User: The target is a bacterial (2Fe-2S)-binding protein, with this sequence: MFKVKFSNTGDTAEVEEGSEMIDATRDKGWPIAYGCEDGMCGTCIVKVNEGMENLPEMSEQESQTLEVMGMNDGQHRLACQCKVNGDVTIEGM

The starting antibody Fv is: VH: EVQLQESGPGLVKPSQSLSLTCTVTGYSPSPLYVLNWLRQLPGNKLEWMGYISFIGVINYNPSLKRRISITRDTSKNQFFLQLNSVTTEDTATYYCARKELDDGVLKEYWGQGTSVTVSS VL: DIQMTQTTSSLSASLGDRVTISCRASQDISKRVNWYQQKPDGTVKLLIYYASRLQSGVPSRFSGSGSGTDYSLTISNLDQDDIATYFCQQTYNLPYTFGGGTKLEIK

In silico complex, binder last:
């Protein structure tokens, strides 16, 4: 089991390896907006405060979406594109 | 088709501010874009200066961050570069560029460039 | 900052030739590489993004490849219109950085 911490409130979700971040955040009712869920609209952006190495490598689509949002800075991900492969701390916008 | 054009003075005195305008015409319906300023210094040295995204997020090259300001006027389809306290080392050709996503397909457009000389 | 190195500053070839222009990053950049063409009049055009994706309207005789730290642009069947300087750029981390350019001349 791994922990997803929501730094805005300090709340945590416990998930199995490879769980979708979107499912963990929805199950906890955290205020992260989801739109397209395929990495094209950028509404699910989160800051990753810790554990970026525990998220999969960005796809081409995610990286381009983050770039046009001005958020391809090594600190942000699209939550809908993340599987949880270790402990991670995220911050909602 | 999207077109970009840089405009502004071609000569600026040292210690003054350089101000450029990029006018975007033929606007794409894509809501996802980022607007960049770049320059080419002597010796073919291309440098990314900074950008402003469609949601207003700004990032600057750290080498310029205390001197650079990027702003926009979306009602006029224009965005602006201001570079303060210029020296002769700021002599370059300045470009604006727009990168956009349309249904996951990347498109990038550059202006033709404008030459700026910093000289007494 | 990530440095982008194009060790060949100029290249001379004949019409119809195939040339390869190389670019090396100072770290793994996971294919976040663009290739640009700058014509002698100063106009700049994106050719290739994400290491190998062809920009709309760019002839298919241009191709890109590479991974990790090593990337290349290949131009097949060289045409007079290909006289230009070619730059790589990394878009992996800010600040975005360019290679020093490779000037292509045709004999």
């Amino acid at each position: 089991m791994f922990k997803v911490k929501f730094s805005n409130t300090g709340d945590t979700a416990e998930v199995e390896e490879g769980s979708e971040m979107i499912d963990a955040t929805r199950d906890k009712g955290w205020p992260i907006a989801y739109g397209c869920e395929d990495g094209m609209c950028g509404t699910c952006i989160v800051k990753v405060n810790e554990g970026m190495e525990n998220l999969p490598e960005m796809s081409e689509q995610e990286s381009q979406t983050l770039e046009v949002m001005g958020m391809n800075d090594g600190q942000h991900r699209l939550a809908c594109q993340c599987k949880v492969n270790g402990d991670v701390t995220i911050e909602g916008m | 088709e999207v077109q970009l054009q840089e405009s502004g003075p071609g000569l600026v005195k040292p210690s003054q501010s350089l101000s450029l305008t990029c006018t975007v015409t033929g606007y794409s319906p894509s809501p996802l874009y980022v607007l960049n300023w770049l320059r080419q210094l002597p010796g073919n040295k291309l440098e990314w200066m900074g950008y402003i995204s469609f949601i207003g997020v700004i990032n600057y090259n750290p080498s310029l961050k205390r001197r650079i300001s990027i702003t926009r006027d979306t009602s006029k389809n224009q965005f602006f570069l201001q570079l303060n306290s210029v020296t002769t080392e700021d002599t370059a050709t300045y470009y604006c560029a727009r990168k956009e996503l349309d249904d996951g397909v990347l498109k990038e457009y550059w202006g033709q460039g404008t030459s700026v000389t910093v000289s007494s | 900052d990530i440095q982008m190195t194009q060790t060949t500053s100029s290249l001379s070839a004949s019409l119809g030739d195939r040339v390869t222009i190389s670019c090396r990053a100072s770290q793994d950049i996971s294919k976040r590489v663009n290739w640009y063409q700058q014509k002698p009049d100063g106009t700049v055009k994106l050719l290739i993004y994400y290491a190998s994706r062809l920009q709309s309207g760019v002839p298919s005789r241009f191709s890109g490849s590479g991974s990790g730290t090593d990337y290349s642009l290949t131009i097949s069947n060289l045409d007079q219109d290909d006289i230009a300087t070619y730059f790589c750029q990394q878009t992996y981390n800010l600040p975005y950085t360019f290679g020093g350019g490779t000037k292509l001349e045709i004999k």

How does it sit?

Model: It lies along the target's helix from E60 to M69 and the loop after it. Numbering each chain sequentially, heavy-chain CDR-H2 covers target M69 and G70, while CDR-H3 meets Q64, T65, E67 and V68. Salt bridges join heavy-chain K99 to target E67 and light-chain R53 to target E60. All structures and binding changes here are computed by a model that predicts and rates each variant's interface, and none is measured.

User: Would you expect heavy-chain N59G to loosen the hold on the target?

Model: Yes, the predicted hold loosens greatly. In CDR-H2, N59 hydrogen-bonds to the backbone of target G70. Glycine has no side chain to do that, and the model cannot place the variant reliably.

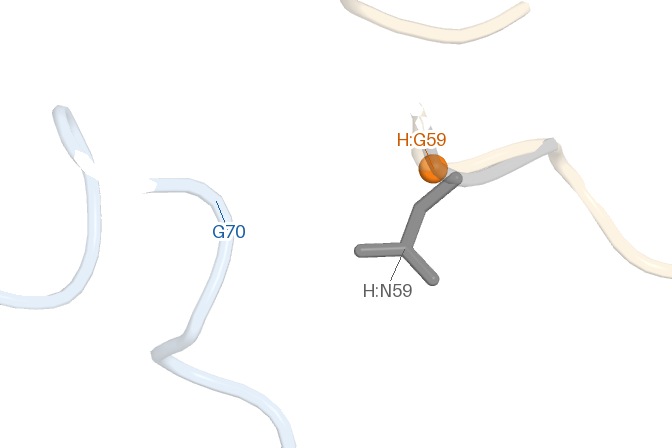
Heavy-chain N59G overlaid on the earlier pose near target G70, with the old side chain gray, the new residue orange and the target blue. These views use one predicted model apiece and draw its polar contacts as dashes; only those that persist from model to model count as bonds in the text.

User: Is heavy-chain D103T harmful or helpful?

Model: Harmful, the model suggests. In CDR-H3, D103 only grazes target M40, and threonine finds no lasting partner. The pose shifts, but so faint a contact doesn't explain the loss.

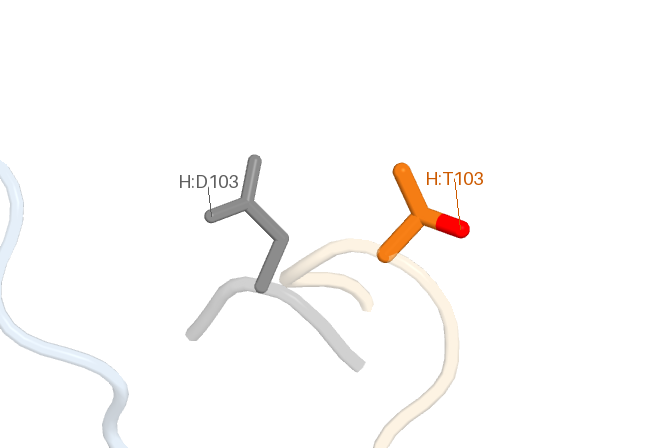
Heavy-chain D103T, with no target residue close enough to draw.

User: With heavy-chain Y51T and V57M plus light-chain R32K, would you call the binder stronger or weaker?

Model: Stronger, as predicted. In CDR-H2, T51 gives up tyrosine's packing and hydrogen bond at target G70, while the longer, flexible M57 keeps G70 and reaches M71. In CDR-L1, K32 bonds to target S63 instead of the M58 backbone. The credit can't be divided, and all three mutations enter the working design.

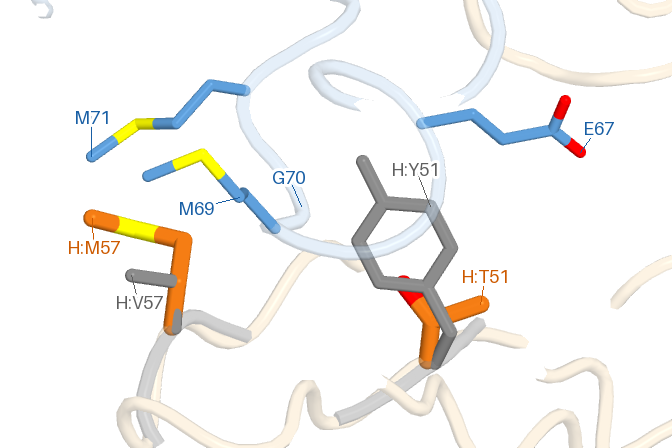
Heavy-chain V57M and Y51T beside target E67, M69, G70 and M71.

User: How do heavy-chain M57W, K99G and L101T with light-chain K32L change affinity?

Model: They probably lower it sharply, and no dependable pose emerges. The side chains that form the salt bridge to target E67 and the bond to S63 are gone. So is CDR-H3's leucine against target Q64, T65 and V68, and a bulky ring replaces methionine beside M71. Any of these could be responsible.

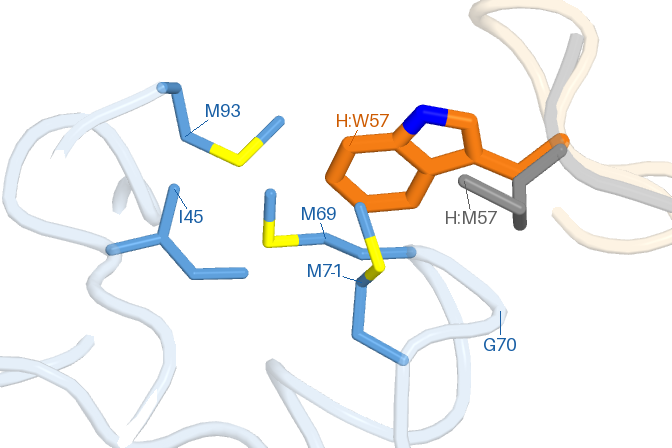
Heavy-chain M57W overlaid on the earlier pose near target I45, M69, G70, M71 and M93.

User: Does light-chain Y96H leave affinity intact?

Model: No, predicted affinity drops. In CDR-L3, tyrosine brushes target E67 and N72. Histidine gains a bond to the N72 backbone, but light-chain K32 loses target S63 and light-chain T91 loses its packing on E67, which may outweigh the gain.

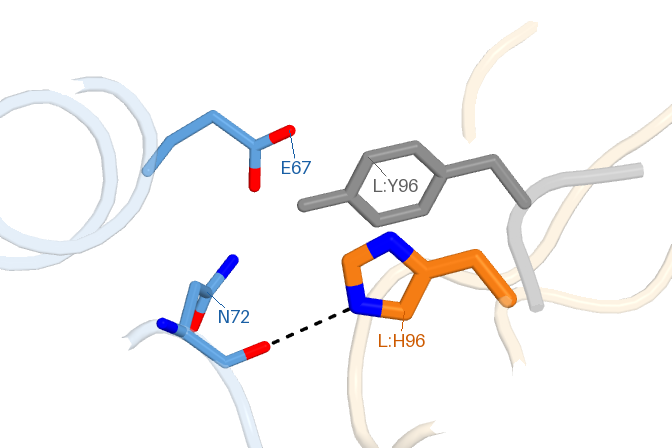
Light-chain Y96H beside target E67 and N72.

User: How would heavy-chain D103F change engagement with the target?

Model: Modelled engagement stays about the same, so the working design keeps aspartate. Both residues merely skim target M40, suggesting the charge here is dispensable.

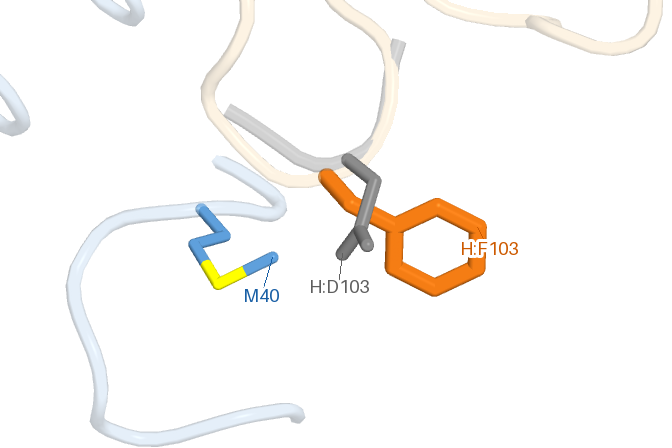
Heavy-chain D103F beside target M40.

User: Would heavy-chain N59T loosen the hold?

Model: Yes, it is predicted to loosen badly, with no trustworthy pose. Threonine can hydrogen-bond, but it is shorter than asparagine and branched, so it may not reach the backbone of target G70.

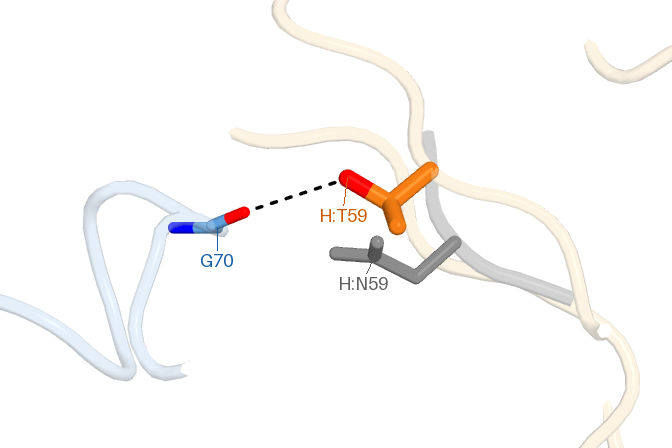
Heavy-chain N59T beside target G70.

User: Are heavy-chain S53L, N59F and D103E with light-chain S30G harmful or helpful?

Model: Very harmful, by prediction, and the pose is uncertain. In CDR-H2, leucine and phenylalanine cannot make the side-chain bonds that S53 and N59 make to the backbone of target M69 and G70. That seems the likelier cause, since heavy-chain D103 and light-chain S30 have little or no contact to lose.

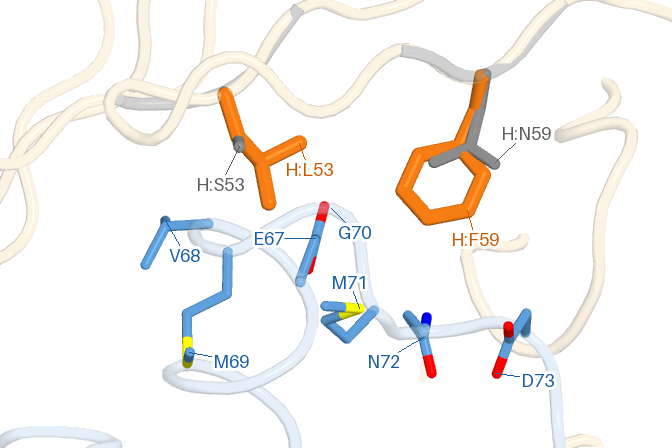
Heavy-chain S53L and N59F overlaid on the earlier pose along target E67 to D73.

User: Does heavy-chain V34A make a stronger or weaker binder?

Model: A stronger one, in the model. In CDR-H1, valine packs against target V68, whereas alanine only brushes V68 and M69. Yet heavy-chain K99 now packs against V68, and light-chain K32 gains contact with target S63. Perhaps the smaller residue lets the helix settle better. The working design takes A34.

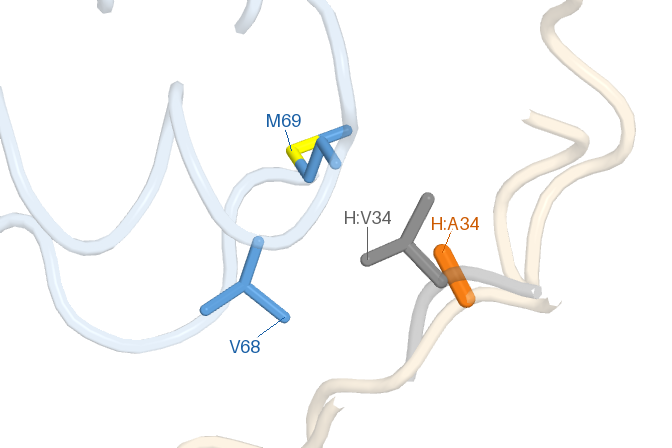
Heavy-chain V34A beside target V68 and M69.

User: What do heavy-chain S53N, N59K and L101V with light-chain N34K do to affinity?

Model: They probably cut it steeply, and the model settles on no pose. They disturb packing on target M69 and the helix, along with the bond to G70 and light-chain N34's bond from CDR-L1 to E67. Losing heavy-chain N59 may suffice, given the earlier rounds.

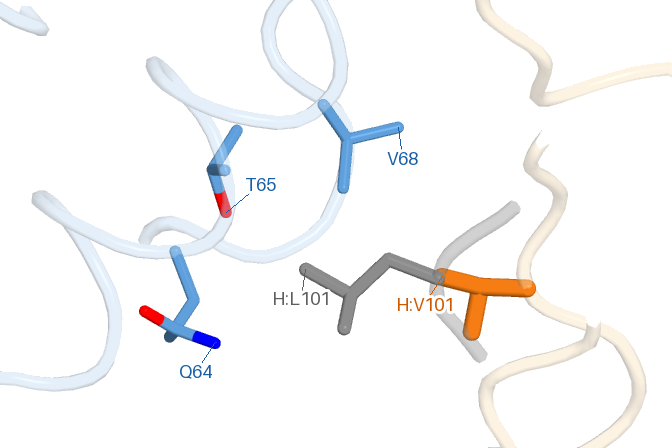
Heavy-chain L101V overlaid on the earlier pose near target Q64, T65 and V68.

User: Is affinity intact after heavy-chain A34G, N59A and L106P with light-chain Y96R?

Model: No, computed affinity falls a long way. Heavy-chain G34 and CDR-H3's P106 touch the helix only lightly, like their predecessors, but A59 loses the bond to target G70. Light-chain R96 gains a salt bridge to target E67 while giving up tyrosine's contacts with G70 and N72. Contacts with target S63 and Q64 thin too. The new charge pair seems unable to make up for all this.

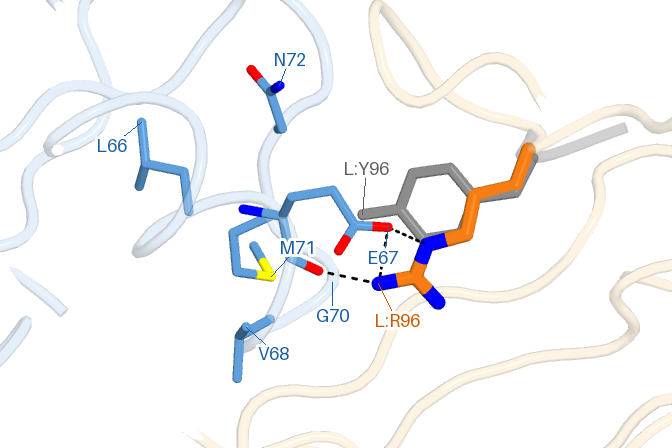
Light-chain Y96R beside target L66, E67, V68, G70, M71 and N72.

User: How would heavy-chain L32F and L101H with light-chain Y92Q change engagement?

Model: Predicted engagement weakens severely, leaving no credible pose. Both leucines, in CDR-H1 and CDR-H3, rest against target T65 and V68, where rigid rings may fit poorly. Y92 in CDR-L3 only grazes target N72, though its part can't be separated.

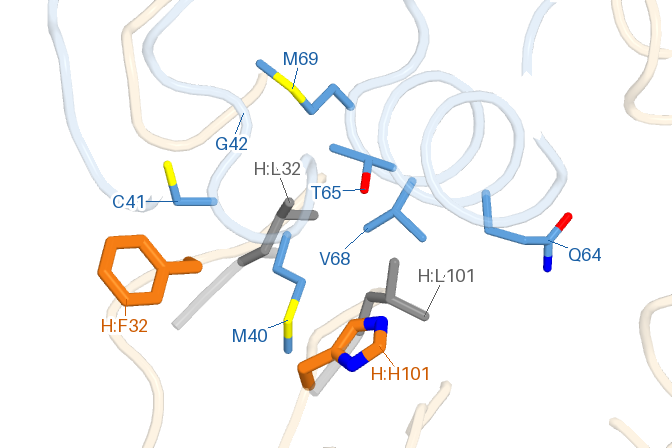
Heavy-chain L101H and L32F overlaid on the earlier pose near target M40 to G42, Q64, T65, V68 and M69.

User: Would you expect heavy-chain A34F with light-chain Y49F and T91G to loosen the hold?

Model: Yes, drastically, and the model offers no firm pose. Phenylalanine at heavy-chain 34 may crowd target V68, and glycine removes the CDR-L3 threonine that bonds to and packs against target E67. The framework residue Y49 has only a glancing contact with target Q64.

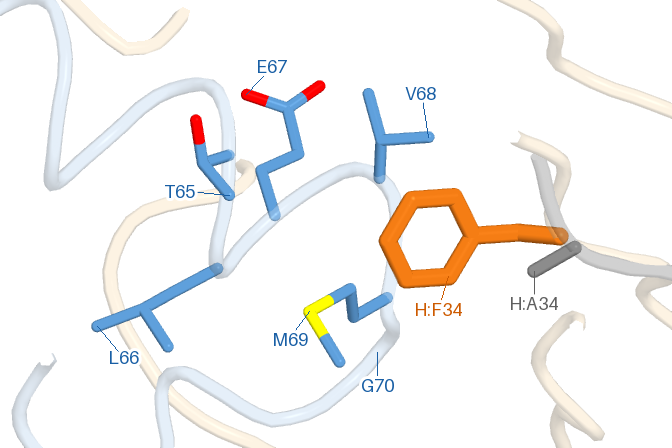
Heavy-chain A34F overlaid on the earlier pose along target T65 to G70.

User: Are heavy-chain A34G and L101S with light-chain K32Y and N93G harmful or helpful?

Model: Helpful, the prediction says. Heavy-chain G34 forms a backbone-to-backbone bond with target V68, plausibly because glycine allows a close approach. Heavy-chain S101 trades leucine's packing for a bond to target Q64. Light-chain Y32 keeps S63 but gives up lysine's links to Q64 and E67, and G93 in CDR-L3 lets go of target D73 and G74. Elsewhere, heavy-chain F54 reaches target T43, N59 bonds to D73, and the G104 backbone bonds to Q64. The working design takes all four mutations, with the credit shared.

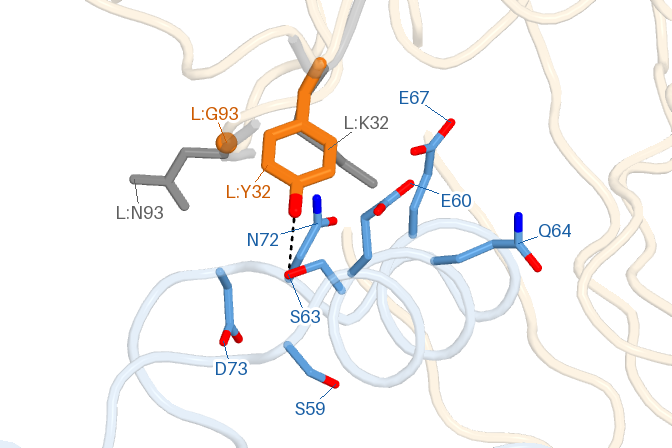
Light-chain K32Y and N93G beside target S59, E60, S63, Q64, E67, N72 and D73.

User: Would heavy-chain L32I, S53D, I55S and G104I give a stronger or weaker binder?

Model: A much weaker one, as modelled. I32 leaves the helix for target M40 and C41, and S55 in CDR-H2 loses isoleucine's packing against target M69 and M93. D53 still lies against M69. Heavy-chain F54 and N59 lose target T43 and D73. I104 adds contact with target Q61 and CDR-L3 gains some too, but the lost hydrophobic packing may matter more.

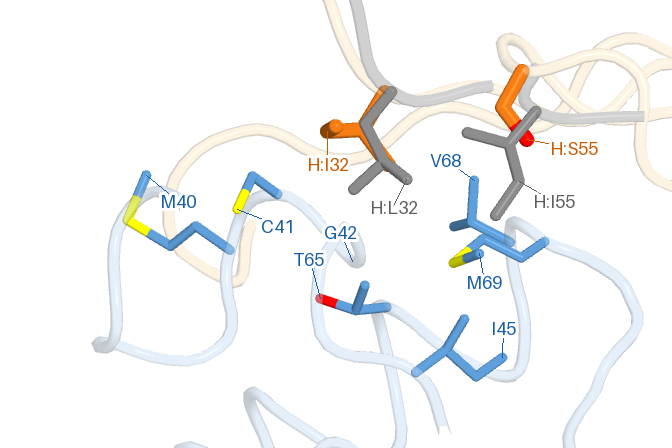
Heavy-chain L32I and I55S beside target M40 to G42, I45, T65, V68 and M69.

User: How do heavy-chain G34I, M57E and G104Y with light-chain T91H change affinity?

Model: They probably lower it greatly, and the pose is unresolved. Bulky residues replace glycines whose backbones bond to target V68 and Q64. Glutamate brings charge to the hydrophobic patch of target I45, M71 and M93, and histidine replaces the threonine holding E67. Any could be at fault.

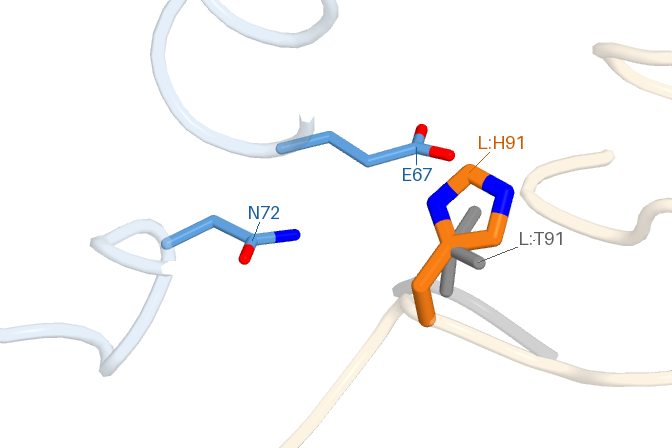
Light-chain T91H overlaid on the earlier pose near target E67 and N72.

User: Which design comes out best, and what does this target want?

Model: The best carries heavy-chain V34G, Y51T, V57M and L101S with light-chain R32Y and N93G. It has a confidently modelled interface and is predicted to bind far better than the start. Its sequence is: VH: EVQLQESGPGLVKPSQSLSLTCTVTGYSPSPLYGLNWLRQLPGNKLEWMGTISFIGMINYNPSLKRRISITRDTSKNQFFLQLNSVTTEDTATYYCARKESDDGVLKEYWGQGTSVTVSS VL: DIQMTQTTSSLSASLGDRVTISCRASQDISKYVNWYQQKPDGTVKLLIYYASRLQSGVPSRFSGSGSGTDYSLTISNLDQDDIATYFCQQTYGLPYTFGGGTKLEIK

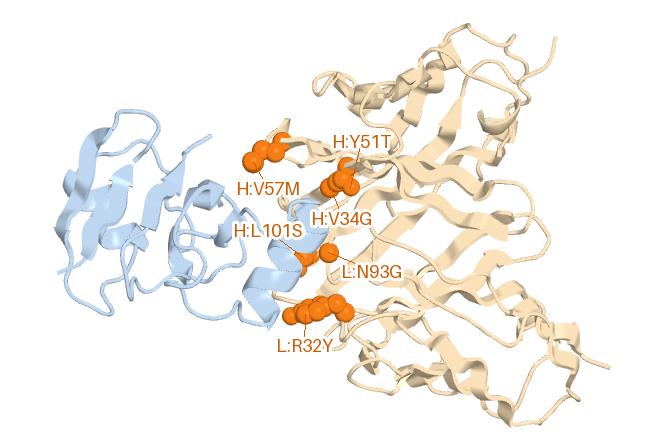
The final complex, with the target pale blue, the binder pale orange and side chains that differ from the start as orange spheres.

The predictions most clearly favor asparagine at heavy-chain 59, bonding to target G70 and D73, and a small residue at heavy-chain 34 facing V68. Tyrosine at light-chain 96 also does better than histidine beside target N72.

With less direct support, they favor hydrophobic side chains at heavy-chain 32, 54, 55 and 57 over the target surface around V68, M69, M71 and M93. Polar partners meet the rest: heavy-chain K99 and light-chain N34 and T91 at target E67, heavy-chain S101 and the G104 backbone at Q64, and light-chain Y32 and R53 at S63 and E60 respectively.

Above all, they argue against replacing heavy-chain N59. The combined rounds also caution against bulk at heavy-chain 34, polar or charged residues at heavy-chain 55 and 57, and removing the partners of target E67.